The target is the RNA-binding protein KhpA from Liquorilactobacillus.

Target sequence: MTEADVRQLIIAIIKPLVAKPQMISLEVSQGSHFLIFNLSVAPQDLGRVIGRNGRIANALRTLIHNTRLNGKQRVRLIIKNT

Starting antibody Fv, numbered sequentially along each chain: VH: QVQLVQSGAEVKKPGSSVKVSCKASGGSLFDSVISWVRQAPGQGLEWMGWIIPKLVVINYAQKFQGRVIITADESSNTAYMELNSLKSEDTAVYYCAKDLDYDDPNAPYFRPGGMEIWGQGTMVTVSS VL: DIVLTQTPLSLPVSLGDQASISCRSSQSLLDDDGNTYFHWYLQKPGQSPKLLIYKVTNRDSGVPDRFSGSGSGTDFTLKISRVEAEDLGVYFCSQANKSLRITFGAGTKLELK

Folding the sequences together gives this model.
């Protein structure tokens, strides 16, 4: 997958979960061993993205952490408020 | 029986950064919500942000967005708060606190349940 | 952000008095799930804050039953039926709203006359 493919995947999953999809933003930064996708949502949507007992956030992290950019680069997901 | 032990006091110059640590014993930070709260001398409590370490979900207070970085490390069972571009008004005691373990099967959303366990505080003094 | 207004800011008492501390929220704190994420803390001189009451009425472990919390919507009260020396200090109200952001009241200092 490319960086653009990962961006599209994250947004496609998050967009139906939030009340303010226009406030979704995604910034990419370089970590030590990972490319880091920083997902921001509206403050009122953060609880929805976490889900009951963290179920939604955990599933999203599992999915994203098992991808590779161009077959090699490992990725990580950080979720924060805007 | 969870206990939070914070790093020692620091004296900093304006424009520098500080990184405060919060190590847990008697339990794991990774099943918890960890908040950072500060208190300027003679003043009230000011929430800075929290992290859910297991999920790497971070929520910052609006005032501190762009200046604060909250992280956690599972291997050391330690949470960190880094505050950048320090000013004299950042002189305060900085606390970490662990939220109540809360799992309400009827709540569709996550909510903090109250800060039950507090660290001893870390004095950060910013002076020229 | 939700503003919490505590009254009084200073409460002089004699030991054995009943004490009452008020906290008013700028917005209703009733959540969509029917809960109210509103809490009380005590900070004794030279100590870290300590949780007293969570979700309006629930005493944290080890908190004596002379402490009681009440209220709903925007108006909340902490009562101490008989003040003891160990109760002196600053009381803070706190809330966590839908944005999961936490705010505190300015504090009420419970002190001897």
């Amino acid at each position: 997958m490319t960086e653009a493919d990962v961006r599209q995947l994250i947004i496609a999953i998050i967009k139906p979960l939030v009340a303010k999809p226009q406030m979704i933003s995604l910034e990419v930064s370089q970590g030590s061993h990972f490319l880091i996708f920083n997902l921001s949502v509206a403050p009122q949507d953060l609880g929805r993205v976490i889900g009951r007992n963290g179920r939604i956030a955990n599933a999203l992290r599992t999915l994203i952490h098992n991808t590779r950019l161009n077959g090699k680069q490992r990725v990580r997901l950080i979720i924060k408020n805007t | 029986q969870v206990q939070l032990v914070q790093s020692g006091a620091e004296v900093k110059k304006p424009g520098s950064s500080v990184k405060v640590s919060c190590k847990a014993s008697g339990g794991s930070l990774f099943d918890s919500v960890i908040s950072w709260v500060r208190q300027a001398p003679g003043q009230g409590l000011e929430w800075m942000g929290w992290i859910i370490p297991k999920l790497v979900v971070i929520n910052y207070a609006q005032k501190f967005q762009g200046r604060v970085i909250i992280t956690a490390d599972e291997s050391s069972n330690t949470a960190y708060m880094e505050l950048n571009s320090l000013k004299s008004e950042d002189t305060a005691v900085y606390y970490c606190a662990k939220d109540l373990d809360y799992d309400d099967p009827n709540a569709p959303y996550f909510r903090p349940g109250g800060m039950e366990i507090w660290g001893q505080g870390t004095m950060v003094t910013v002076s020229s | 952000d939700i503003v919490l207004t505590q009254t009084p800011l200073s409460l002089p008492v004699s030991l054995g008095d009943q004490a009452s501390i008020s906290c008013r929220s700028s917005q209703s704190l009733l959540d969509d799930d029917g809960n109210t994420y509103f809490h009380w803390y005590l900070q004794k001189p030279g100590q870290s804050p300590k949780l007293l009451i969570y979700k309006v009425t629930n005493r944290d472990s080890g908190v004596p039953d002379r402490f009681s919390g009440s209220g709903s919507g925007t108006d909340f009260t902490l009562k101490i039926s008989r003040v003891e020396a160990e109760d002196l200090g600053v009381y803070f109200c706190s809330q966590a709203n839908k944005s999961l952001r936490i705010t505190f009241g300015a504090g009420t200092k419970l002190e001897l006359k």

All structures and binding outcomes here come from computation, not measurement.

## Variant 1: VH I58N

Introducing VH I58N into CDR-H2 decreases predicted affinity. In the starting design, the isoleucine's backbone hydrogen-bonds to the backbone of I79 and N81 on a target strand. Asparagine loses that pairing and only grazes the surface. A new salt bridge from VL D32 to target R48 and packing of VL K98 against target Q44 do not compensate, so the starting design remains the current lead.

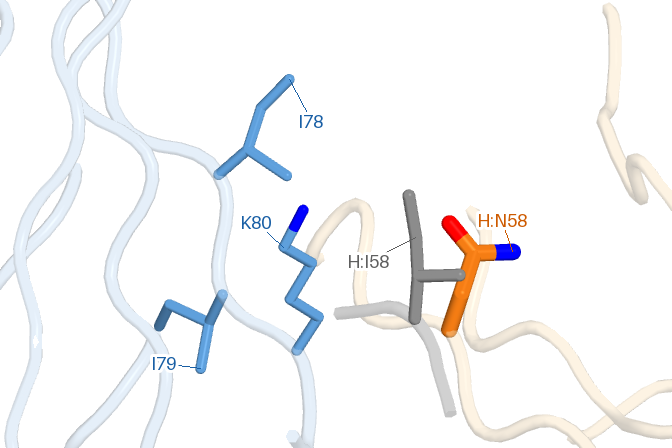
VH I58N beside target I78, I79 and K80, with the old side chain gray, the new one orange and target residues blue. The close-ups each come from a single predicted structure, whose polar contacts are dashed; a bond that most other predictions lack is treated as absent in the text.

## Variant 2: VH V56E

With VH V56E, the binder is predicted to hold the target more tightly. This CDR-H2 valine rests against target R61 and I78 and pairs its backbone with I79. Glutamate keeps all that and adds salt bridges to target R61 and R76, so charge complementarity is the likely benefit. VH D103 also gains a hydrogen bond to target N53. This variant becomes the current lead.

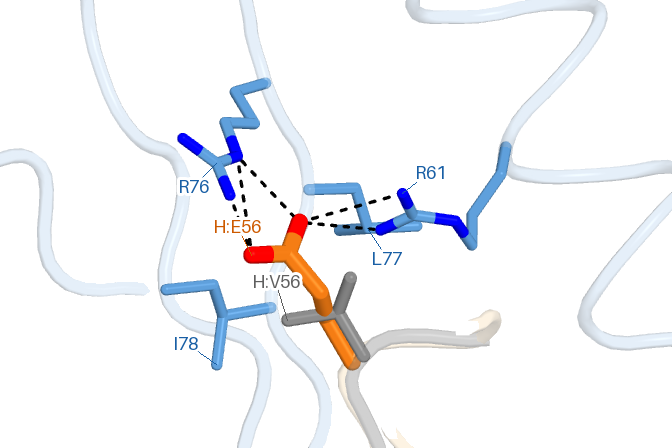
VH V56E with target R61, R76, L77 and I78.

## Variant 3: VH L55H

For VH L55H, also in CDR-H2, the computed binding verdict is strongly unfavorable. Leucine lies against A57 and N58 on a target helix, with its backbone hydrogen-bonded to target R61. Histidine sits against target G54 and A57, giving up the N58 contact and the R61 bond, while VH E56 loses its packing against target I78. A flat, polar ring probably fits this patch less well than leucine.

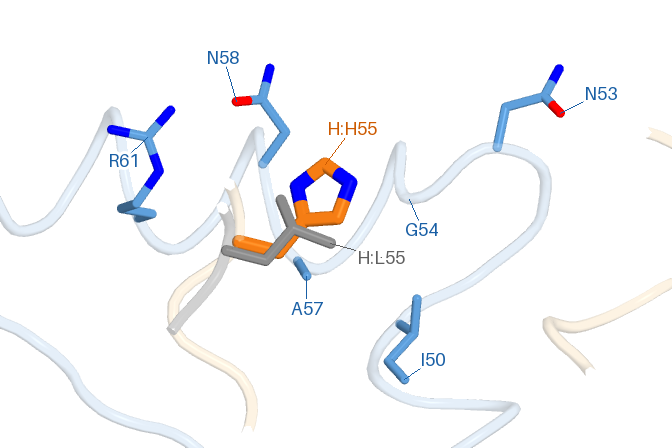
VH L55H with target G54, A57, N58, R61 and their neighbors.

## Variant 4: VH I58L

Introducing VH I58L leaves predicted affinity about the same. Leucine preserves the backbone pairing with target I79 and N81 that asparagine lost, suggesting that another branched hydrophobic residue serves equally well. The hydrogen bond from VH D103 to target N53 disappears at no evident cost. The current lead keeps isoleucine.

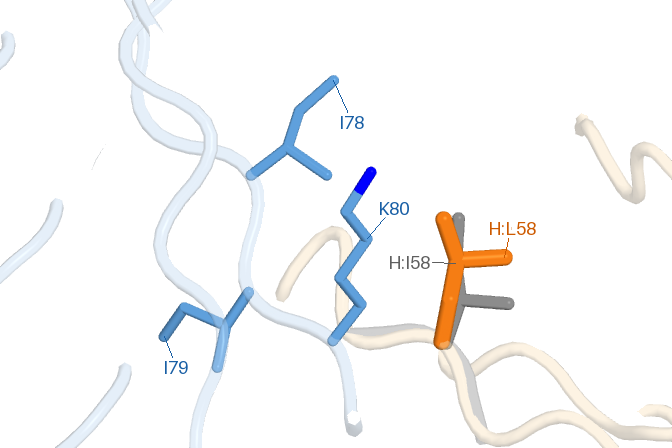
VH I58L beside target I78, I79 and K80.

## Variant 5: VH N59D

With VH N59D, the binder is expected to bind far less tightly. This CDR-H2 asparagine leans on target L46 and hydrogen-bonds to target N81. Aspartate still bonds to N81 but loses the L46 contact, and the backbone bond from VH Y60 to N81 goes too.

Elsewhere, VH E56 and VL R101 lose packing, while VH F110, VL D32 and VL K98 gain contacts. Those gains may be outweighed by the cost of placing a charge beside a hydrophobic target residue.

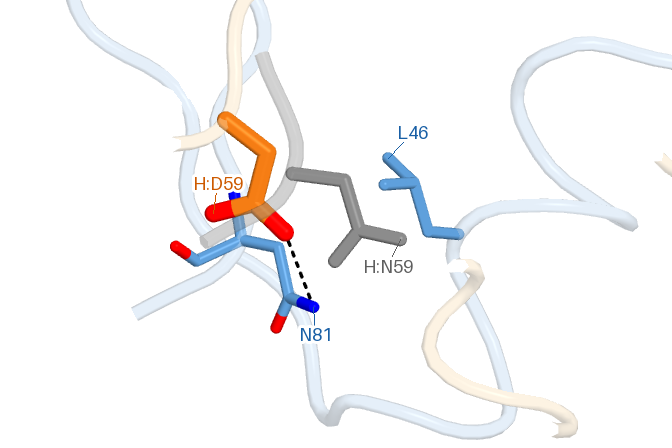
VH N59D with target L46 and N81.

## Variant 6: VH P108N

Looking at VH P108N in CDR-H3, the predicted effect on binding is neutral. Proline only brushes target G51 and R52, and asparagine only brushes R52, so there seems to be little to gain or lose. The mutation is not carried forward.

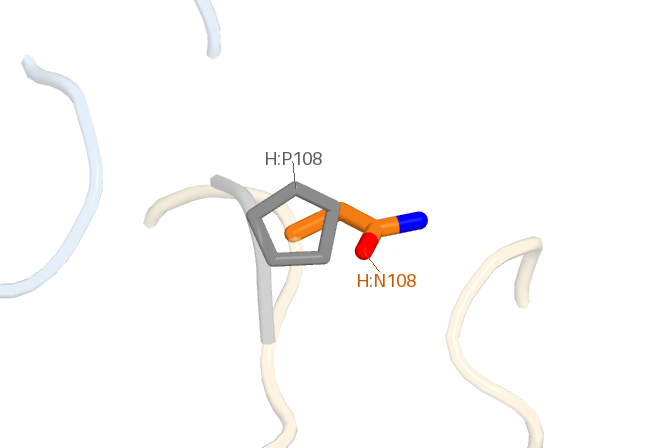
VH P108N, with no target residue close enough to be drawn.

## Variant 7: VH I58M

Introducing VH I58M lowers modelled affinity. Methionine retains the backbone bonds to target I79 and N81 and even adds packing against I78, although VL R101 comes away from target P43. Taken with asparagine and leucine, this suggests that the position prefers a branched aliphatic side chain, and that backbone pairing alone is not enough.

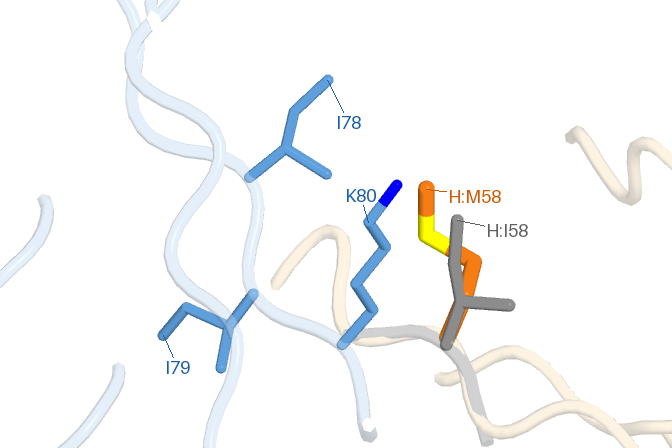
VH I58M beside target I78, I79 and K80.

## Variant 8: VH L55T

With VH L55T, predicted binding is much weaker. Threonine keeps leucine's contacts with target A57, N58 and R61. VH I52 gains packing against target I50, and VH E56 loses it against I78. These changes do not readily explain so large a drop. Since histidine also fares badly, leucine's hydrophobic bulk may be what matters.

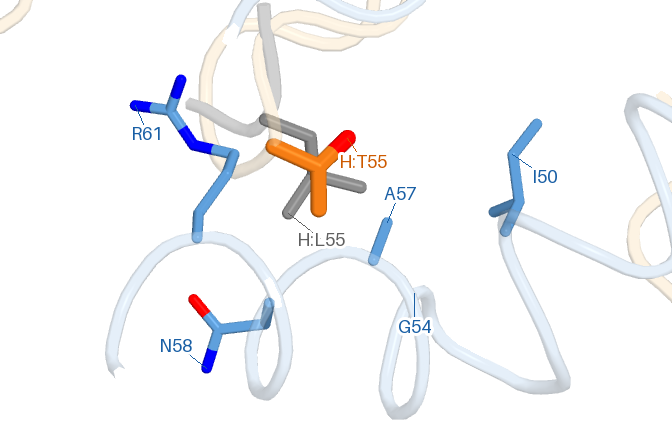
VH L55T with target I50, G54, A57, N58 and R61.

## Variant 9: VH D104E

For VH D104E in CDR-H3, the computed verdict is neutral. Aspartate skims target R52 and N53, and the longer glutamate skims R52 without forming a salt bridge. The charge is unchanged and the position stays peripheral. The current lead keeps aspartate.

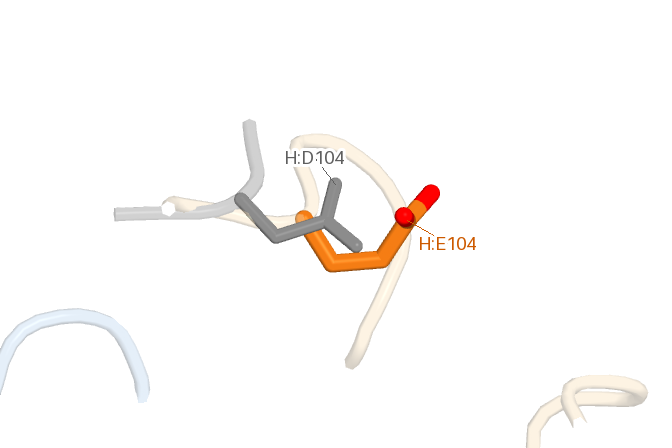
VH D104E, with no target residue near enough to show.

## Variant 10: VH F110Y

Introducing VH F110Y into CDR-H3 increases predicted affinity. Either ring rests on target I50, and the added hydroxyl makes no identified hydrogen bond to the target, so the contacts leave the gain unexplained. VH E56 loses its packing against target I78 here too, which argues against that loss explaining the earlier large drops. The current lead now carries VH V56E + F110Y.

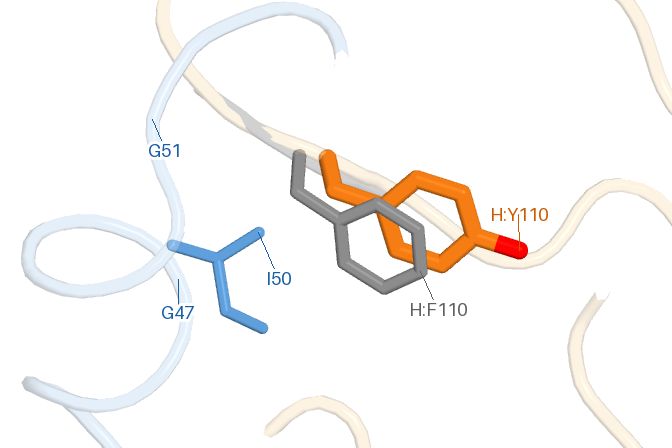
VH F110Y with target G47, I50 and G51.

## Variant 11: VH A107S

With VH A107S, the binder is predicted to bind less tightly. Alanine and serine each make only glancing contact with target R52, and VH E56 regains its packing against target I78. Nothing there accounts for the decline, though a more polar residue might alter the CDR-H3 loop's preferred shape.

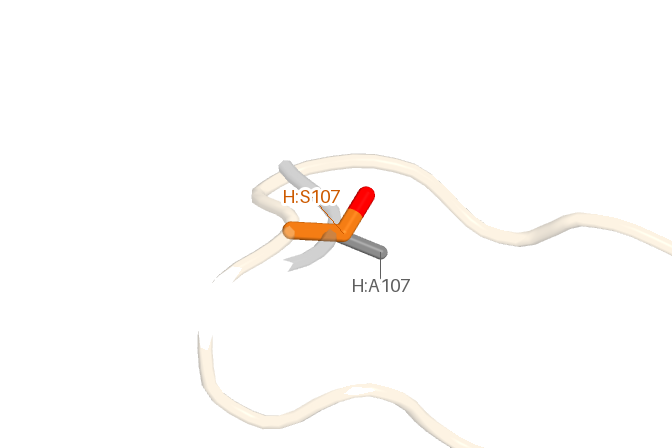
VH A107S, with no target residue within drawing range.

## Variant 12: VH N59D

Looking at VH N59D again, now alongside VH Y110, the predicted verdict is strongly unfavorable. This time aspartate keeps both the target L46 contact and the hydrogen bond to target N81, and VL R101 also bonds to N81. Lost L46 packing therefore cannot be the whole story. The aspartate variants share the new charge and the loss of the backbone bond from VH Y60 to N81, making these likelier causes.

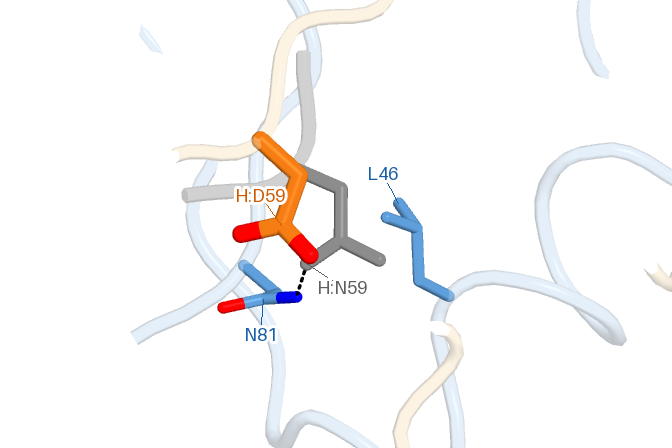
VH N59D shown with target L46 and N81.

## Variant 13: VH E56P

Introducing VH E56P decreases computed affinity. Proline keeps a backbone hydrogen bond with target I79 but gives up the packing against R61 and the salt bridges to R61 and R76. Neighboring VH L55 also loses its backbone bond to R61. This supports the value of an acidic residue here, although proline's rigidity may contribute.

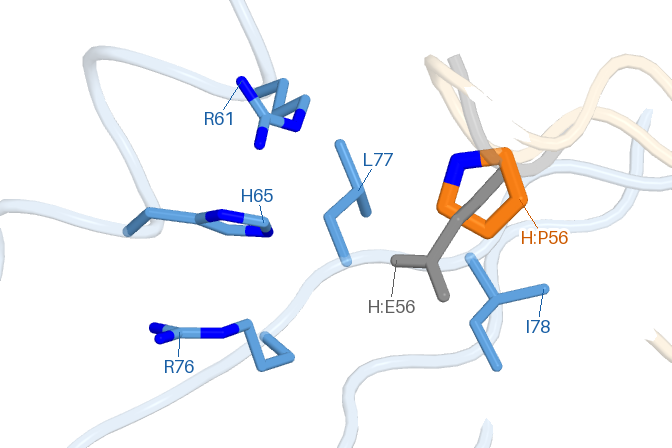
VH E56P with target R61, H65, R76, L77 and I78.

## Variant 14: VH P105W

With VH P105W in CDR-H3, the binder is expected to bind about as tightly. Tryptophan keeps proline's backbone hydrogen bond to target R52 and adds packing against that arginine. However, VH W50 loses its packing against target L46, as does VH Y110 against target I50, so the changes may cancel. The current lead keeps proline.

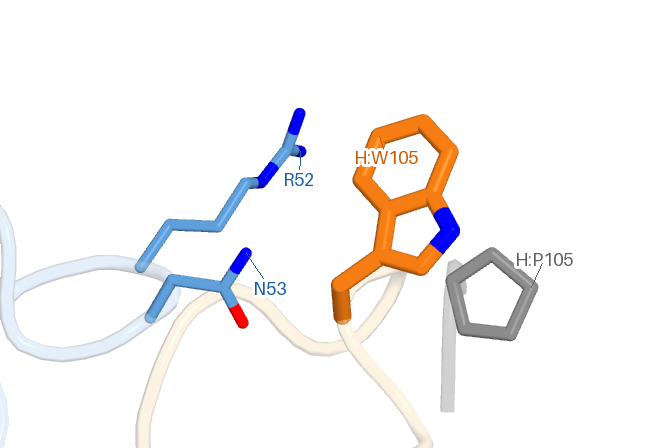
VH P105W with target R52 and N53, the old binder superimposed on the new pose.

## Variant 15: VH N59I

For VH N59I, the modelled binding verdict is strongly unfavorable. Isoleucine touches target L46 and N81, but its side chain cannot make asparagine's hydrogen bond. VH W50 and V57 also lose packing against target L46, and VH L55 against target A57. With both charged and hydrophobic replacements faring badly, this site seems to need a neutral, polar side chain.

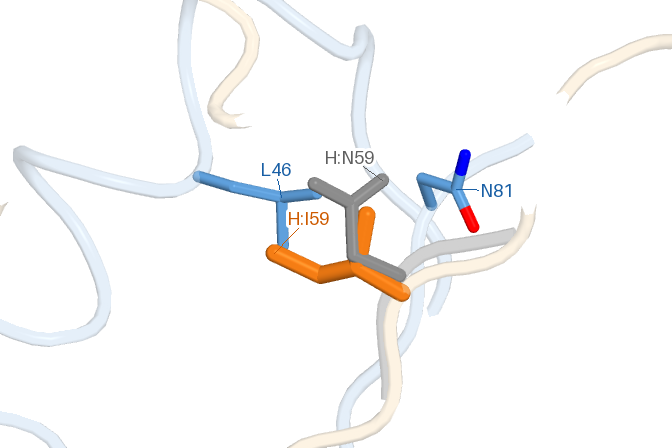
VH N59I with target L46 and N81.

## What the predictions favor

The best design is VH V56E + F110Y. It is predicted to bind far better than the starting Fv, with moderate confidence in the modelled interface.

Final sequence: VH: QVQLVQSGAEVKKPGSSVKVSCKASGGSLFDSVISWVRQAPGQGLEWMGWIIPKLEVINYAQKFQGRVIITADESSNTAYMELNSLKSEDTAVYYCAKDLDYDDPNAPYYRPGGMEIWGQGTMVTVSS VL: DIVLTQTPLSLPVSLGDQASISCRSSQSLLDDDGNTYFHWYLQKPGQSPKLLIYKVTNRDSGVPDRFSGSGSGTDFTLKISRVEAEDLGVYFCSQANKSLRITFGAGTKLELK

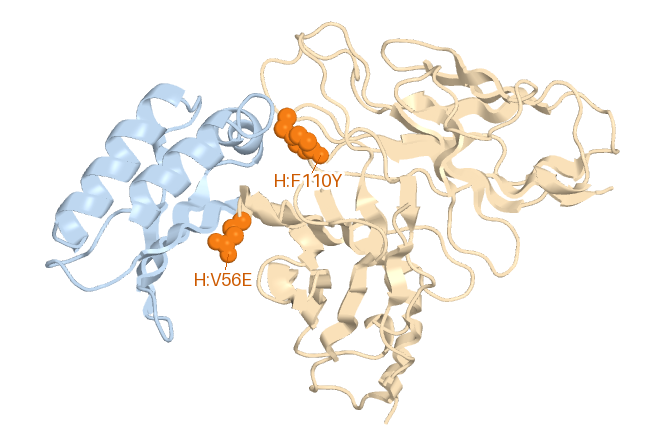
The final complex, with the target pale blue, the binder pale orange and the side chains of VH V56E + F110Y as orange spheres.

The predictions favor a binder whose CDR-H2 pairs with the target strand at I79 and N81 through the backbones of VH 56 and 58. Along that stretch, they favor hydrophobic leucine at VH 55 against the target helix, glutamate at VH 56 facing target R61 and R76, isoleucine or leucine at VH 58, and neutral asparagine at VH 59 bonding to target N81. In CDR-H3, tyrosine is preferred to phenylalanine at VH 110, over target I50. VH W50, V57 and Y109 and VL L100 also cover the target helix around L46 to I50, but their preferences are untested.

The changes to avoid most are polar replacements at VH 55 and an acidic or hydrophobic residue at VH 59. Proline at VH 56, asparagine or methionine at VH 58, and serine at VH 107 also weaken predicted binding, while the mutations tried at VH 104, 105 and 108 make little difference.